Mutating a minibinder against a DUF4262 domain-containing protein

The target is a DUF4262 domain-containing protein from Pseudonocardiaceae, possibly just one domain of it. All structures and binding effects here come from computation rather than measurement.

Target sequence: MRVRREGNGHRVRLETELRSRVDSAGYAVLAVFDPEEEAPPLTYSLGVWRSFGVPEVVTVGVDHDLGTALVEEYVCRSRDGERFKPGRPYAGFLDDLPVIFERVSPAHHADWLGSAAVLYPDRAFPMVQLLVPDPLGLWPWQPDAPRDFVQSQPVLTASGRPESWNPEVERQ

The starting design is a 75-residue minibinder: MRRFRRFRSRREFRRFVRELFRELRGRRVRRIELFEARFLTDDGEWIDGYVIVIFIDPDNDPDNIAIIVVAPRRR

Modelled complex:
Amino acid sequence: MRVRREGNGHRVRLETELRSRVDSAGYAVLAVFDPEEEAPPLTYSLGVWRSFGVPEVVTVGVDHDLGTALVEEYVCRSRDGERFKPGRPYAGFLDDLPVIFERVSPAHHADWLGSAAVLYPDRAFPMVQLLVPDPLGLWPWQPDAPRDFVQSQPVLTASGRPESWNPEVERQ
Amino acid sequence: MRRFRRFRSRREFRRFVRELFRELRGRRVRRIELFEARFLTDDGEWIDGYVIVIFIDPDNDPDNIAIIVVAPRRR
Repeated sequence: MRVRREGNGHRVRLETELRSRVDSAGYAVLAVFDPEEEAPPLTYSLGVWRSFGVPEVVTVGVDHDLGTALVEEYVCRSRDGERFKPGRPYAGFLDDLPVIFERVSPAHHADWLGSAAVLYPDRAFPMVQLLVPDPLGLWPWQPDAPRDFVQSQPVLTASGRPESWNPEVERQ
Repeated sequence: MRRFRRFRSRREFRRFVRELFRELRGRRVRRIELFEARFLTDDGEWIDGYVIVIFIDPDNDPDNIAIIVVAPRRR
């Protein structure tokens, strides 16, 4: 393969390859790298909404191997009929700790999801963030959460804060 | 119809990467995205590989990208 320096041919090629992956596998999993290493690692799905009628999913602040595994588990369980309500803990994604989902604000789509416009040109698709706690079970918004952990996992809601999380509901 | 490069060694892959970054010299790479894909060869075989998407200035615009299709050597 050759690197093409002009954008028009590359966009057509990206569209072709991405659509081929989505048609054959139902979706693609995209690992995102910042060459300056200033942004945390990000992994997201494309095609899940179109193919399966459930939100796309993104992880931020976990390595790409784990992020890929989490995305794939989400898709697998969603295809089996499970639905994930924002703000509630879910087991089975991690060995000993739950995960939580929050809705991703559409305002983040352009900044975080570079290939998404190829599949969704109007950027109108639902997406959830799969949030991972630190090893002690703390969420990024909790007062005792380590600074590096908080900085590595921005919450992609409209407010930048949890909008659905309620610890009192989790006790039920 | 479509042809893609197979890399026979890690050294050959590293040389390709160095040539790629040389071609991008003087242009700011803003973001790299990667996804796994399967490719049909001219011989009719399916192989596993990657699509690498490189966003350059202005960033996050699909019209300002370079695409590399890479099949990692597996034996």

Its second strand runs alongside a target strand, with binder I32 and L34 hydrogen-bonded backbone to backbone with target F33 and A31. From that strand, binder R31 and E33 reach the target segment from D111 to S115. Binder F35, V51, V53, I65 and I67 lie against the target helix that carries H10, L14 and E17. The starting design is the first running best.

With R2L, I32V and I67L in place, predicted binding falls. Leucine cannot keep the salt bridge from binder R2 to target E17. Binder V32 still pairs with target F33 but no longer packs against it, and binder L67 exchanges target H10 for V12, losing a backbone hydrogen bond. Any of these could contribute, and the starting design stays.

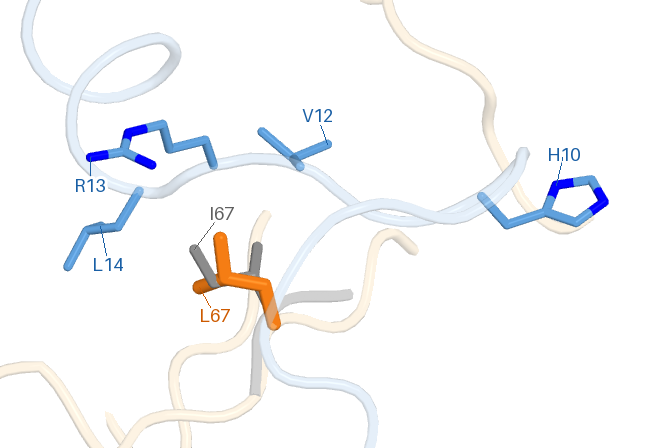
I67L near target H10, V12, R13 and L14, with the old side chain gray, the new one orange and target residues blue. Dashes in these pictures mark polar contacts in a single prediction; the description keeps to bonds found in a majority of the models.

Basically, E33L pushes predicted binding sharply downward. The glutamate on the binder's second strand hydrogen-bonds to target Y44 and S115 and to the backbone of G114 and S115. Leucine is similar in size but cannot accept these bonds, and the variant has no reliable modelled placement. This site appears to need a polar side chain, and E33 is kept.

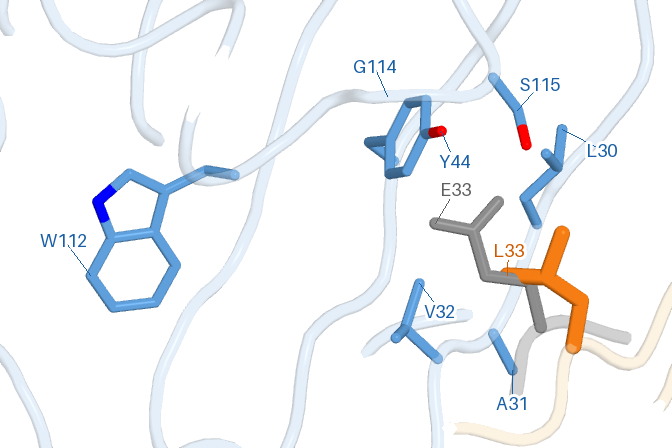
E33L with target V32, Y44, G114 and S115.

It seems that V17L, I32V and N64R, when placed in the running best, are favorable to predicted binding. Binder V32 keeps its backbone pairing and packs on target P35 instead of F33. Binder L17, in the helix, makes no stable contact, and loop residue R64 only grazes target R11. Meanwhile binder L24 and R25 reach target P35, and R25 forms a salt bridge with target E37. A closer hold on that loop may explain the gain, though no single mutation can be credited. All three carry forward.

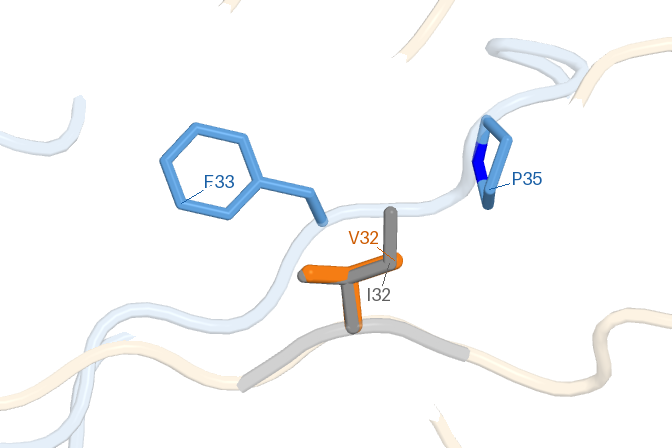
I32V beside target F33 and P35.

The R5Y, F16Y and I65M variant is built from the running best. Toward the target, it is predicted to be much the weaker binder. Binder positions 5 and 16 have no lasting target contact before or after. On the fourth strand, binder I65 packs against target H10, R11 and L14, whereas the longer, more flexible methionine holds none of them. The binder shifts, and its L24 and R25 let go of target P35. The variant is dropped.

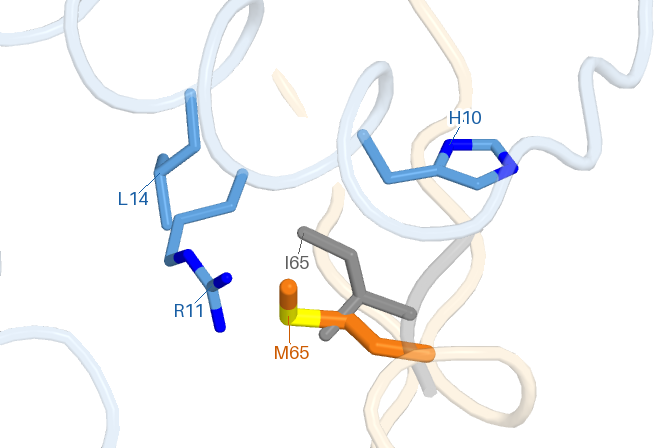
I65M by target H10, R11 and L14.

As for I65V, the binder ends up binding better in the prediction. Valine keeps only target H10, so local packing does not explain the gain. Farther away, binder F21 and R25 pack on target P35, and binder R30 gains a salt bridge to target D34. A smaller branched side chain may let the binder settle more closely against that loop. This becomes the running best.

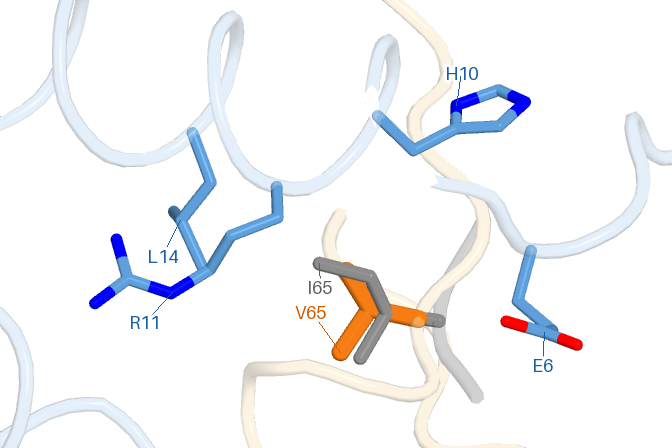
I65V with target E6, H10, R11 and L14.

Next come R2L, L34V and E36P: predicted binding deteriorates versus the running best. Binder position 2 now has no stable target contact as either residue, and V34 retains the strand pairing. Binder P36 replaces a salt bridge to target R21 with a backbone hydrogen bond. The binder also shifts, and its R25 stops packing on target P35. The cause cannot be assigned, and none is kept.

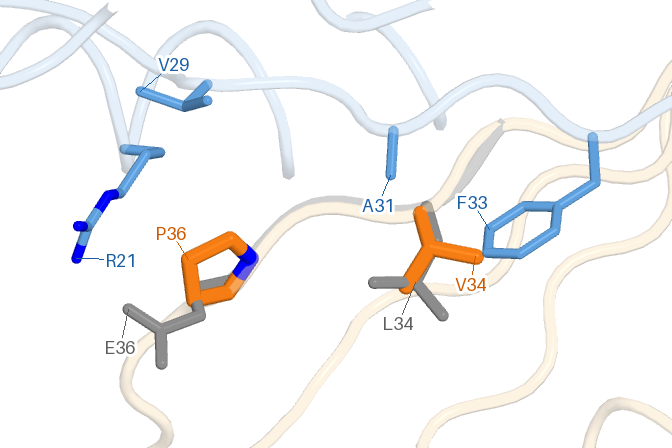
L34V and E36P near target R21, V29, A31 and F33.

With R31K and L34V in place, predicted binding falls steeply. Binder R31 packs on target V32 and W112 and hydrogen-bonds to the backbone of D111 and W112. Lysine loses W112, and neighboring binder R30 loses its salt bridges to target D34 and E38. Binder V34 keeps the leucine's contacts, which makes the lysine the likelier cause. Both are set aside.

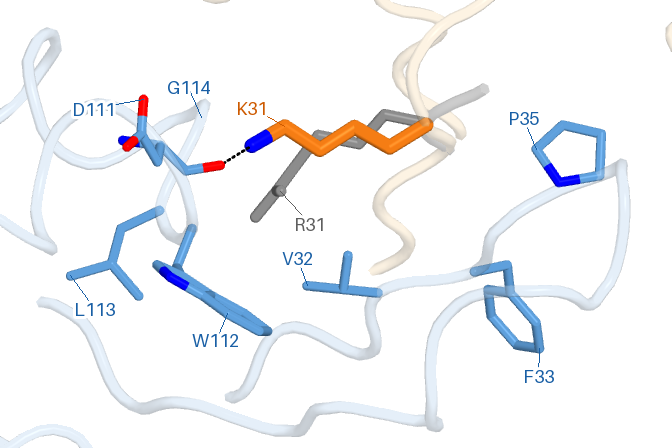
R31K with target V32, D111 and W112.

Basically, L34V with I67L pushes predicted binding nowhere. Binder V34 again pairs with target A31 and packs on F33, as fits a position that works largely through its backbone. Binder L67 gives up target H10 for R13 while staying on L14. These hydrophobic swaps look tolerable, but the running best is unchanged.

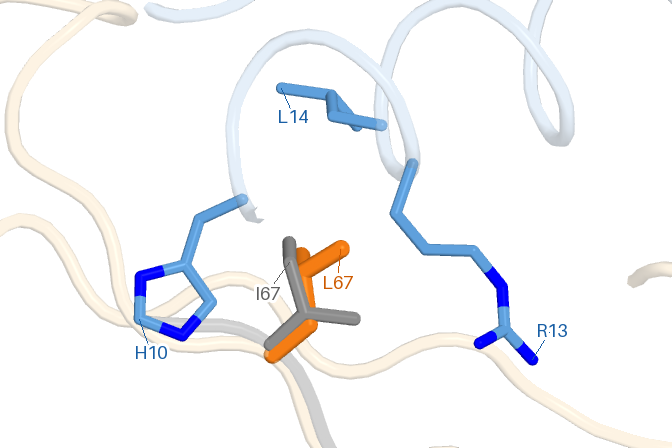
I67L against target H10, R13 and L14.

It seems that R2E, R30Q and F39L together are strongly unfavorable to predicted binding. In the loop before the second strand, binder R30 forms salt bridges with target D34 and E38, while neutral glutamine merely brushes P35. Binder L39 keeps little of the phenylalanine's packing on target E17, and binder E2 hardly reaches target R13. Losing positive charge beside an acidic loop is a plausible cause, though it is not isolated. The variant is discarded.

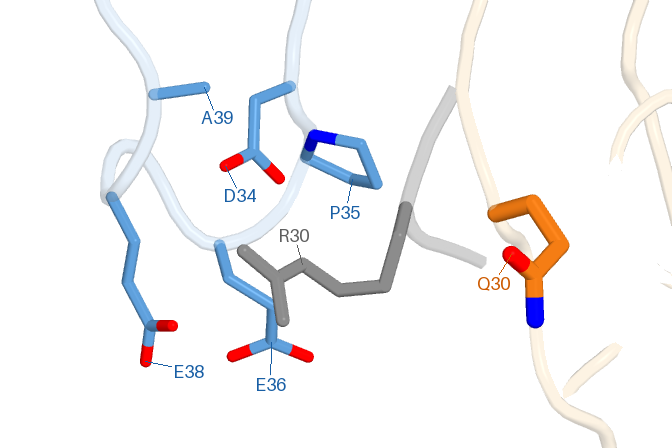
R30Q beside target D34, P35, E36 and E38.

The R31K variant, this time with no other mutation, is built from the running best. It is predicted to be by far the weaker binder. Lysine hydrogen-bonds to the backbone of target D111 and W112 but loses the packing on V32 and W112, and the binder shifts. Charge alone is evidently not enough: arginine's broad, flat guanidinium group probably supplies packing that a small amine cannot. R31 stays.

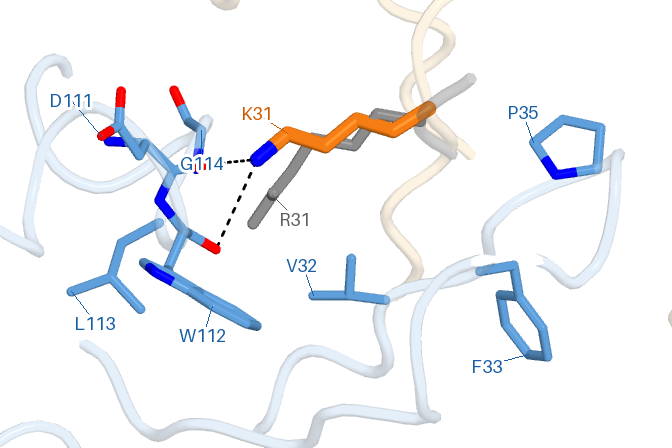
R31K alone, with target V32, F33, D111 and W112.

As for F4I and V69L, the binder ends up with better predicted binding. Neither new side chain holds the target, and the old V69, on the fourth strand, only skims target R13. Elsewhere, binder R2 regains its salt bridge to target E17, binder F35 packs on target R21 and binder I67 on target R13, while some other contacts fade. The effect is presumably indirect. Both mutations join the running best.

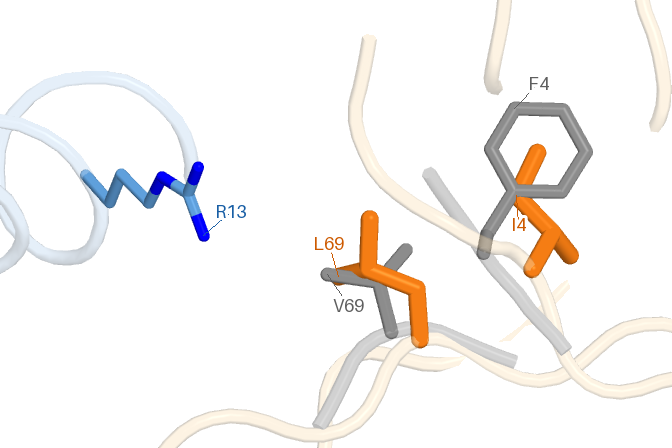
V69L and F4I, with target R13.

Then E36P with I67L: predicted binding holds steady versus the running best. Binder P36 loses the salt bridge to target R21 but keeps the backbone hydrogen bond. Binder L67 stays on target R13 and L14 and adds V12, with no net benefit. Neither is adopted.

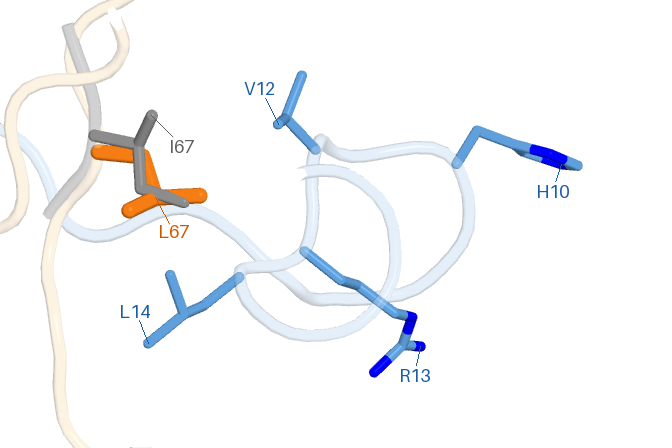
I67L near target H10, V12, R13 and L14.

With F21Y and V32A in place, predicted binding falls a long way. Binder F21, in the helix, and V32, on the second strand, both pack on target P35, and both replacements lose it while keeping their contacts with target F33. Alanine may be too short to reach the proline ring, and tyrosine's hydroxyl may suit this nonpolar patch poorly. The two effects cannot be separated, and the running best stands.

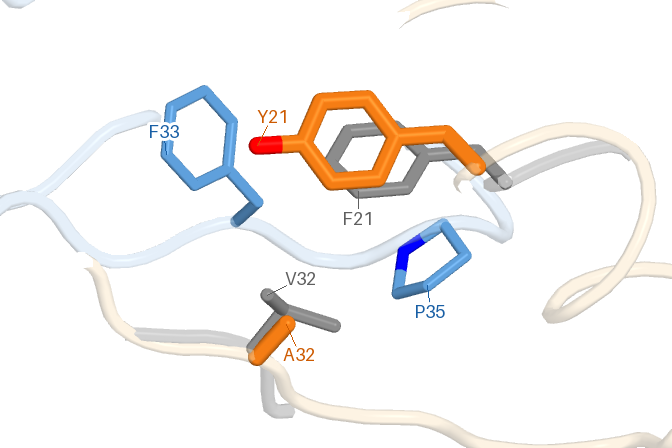
V32A and F21Y by target F33 and P35.

Basically, F21L leaves predicted binding where it is. Leucine packs on target F33 and P35 as phenylalanine does, and binder L17 and L34 also reach target F33. Nonpolar bulk seems sufficient here, even without an aromatic ring. With no gain, F21 remains.

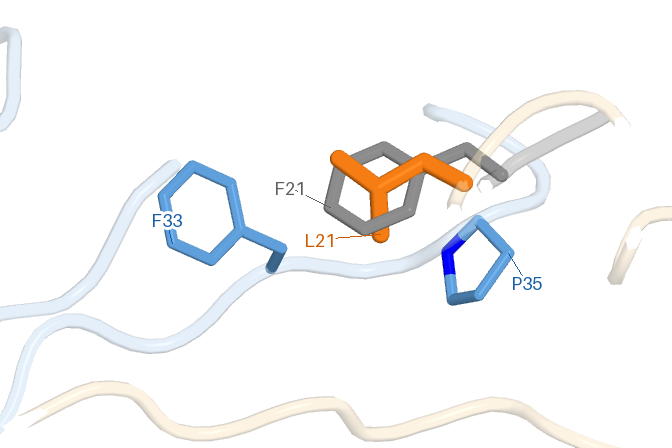
F21L against target F33 and P35.

It seems that E36P alone, when placed in the running best, is inconsequential for predicted binding. The binder again loses its salt bridge to target R21 and retains the backbone hydrogen bond, for which proline still offers a carbonyl. That salt bridge apparently adds little. The glutamate stays.

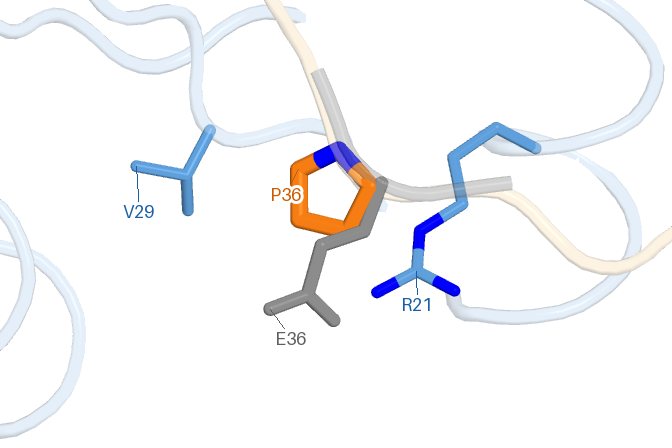
E36P with target R21 and V29.

The R30I and V51T variant is built from the running best, and is predicted to be the much weaker binder. Binder I30 has no charge for target D34 and E38 and only grazes P35, which binder F21 and V32 also release. On the third strand, binder T51 still packs on target E17. As with R30Q, the lost salt bridges are the likely cause, although position 30 is never changed alone. The variant is not kept.

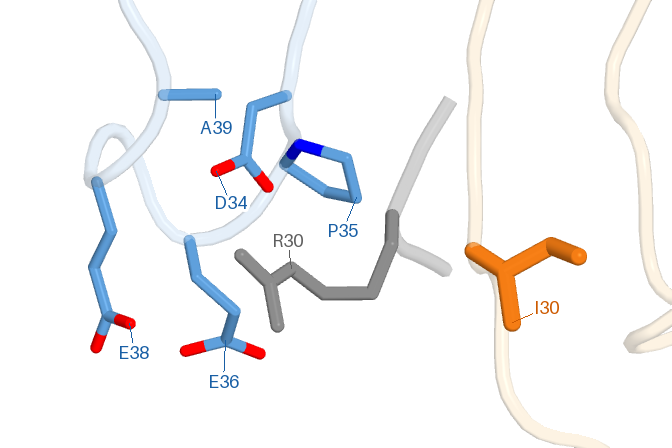
R30I beside target D34, P35, E36 and E38.

The overall best carries F4I, V17L, I32V, N64R, I65V and V69L. It is predicted to bind far better than the start, with a confidently modelled interface.

Final sequence: MRRIRRFRSRREFRRFLRELFRELRGRRVRRVELFEARFLTDDGEWIDGYVIVIFIDPDNDPDRVAIILVAPRRR

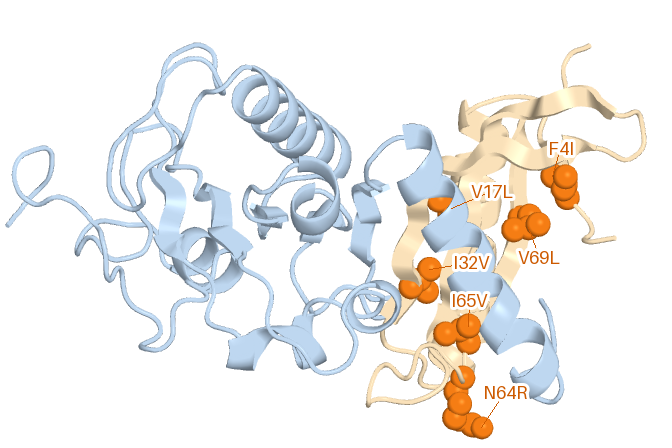
The whole final complex, with the target pale blue, the binder pale orange and the side chains that differ from the start as orange spheres.

For this target, the predictions favor a strand that pairs with target A31 and F33 through binder positions 34 and 32. That strand needs arginine at 31, to pack and hydrogen-bond around target W112, and glutamate at 33, to meet target Y44, G114 and S115. Lysine at 31 and leucine at 33 each carry a large predicted cost.

At the target's acidic loop, the predictions favor arginine at binder position 30 facing D34 and E38, with nonpolar side chains at 21, 24 and 32 around target P35. Phenylalanine or leucine serves at 21. Variants with a neutral residue at 30, or with tyrosine at 21 plus alanine at 32, are best avoided.

Along the target helix, nonpolar binder residues at 35, 53 and 67 cover target L14, though 35 and 53 go untested. At 65, valine is favored over isoleucine, and methionine appears only in a much weaker predicted binder. Positions 34, 36 and 67 tolerate the swaps tried in some combinations, without predicted gain.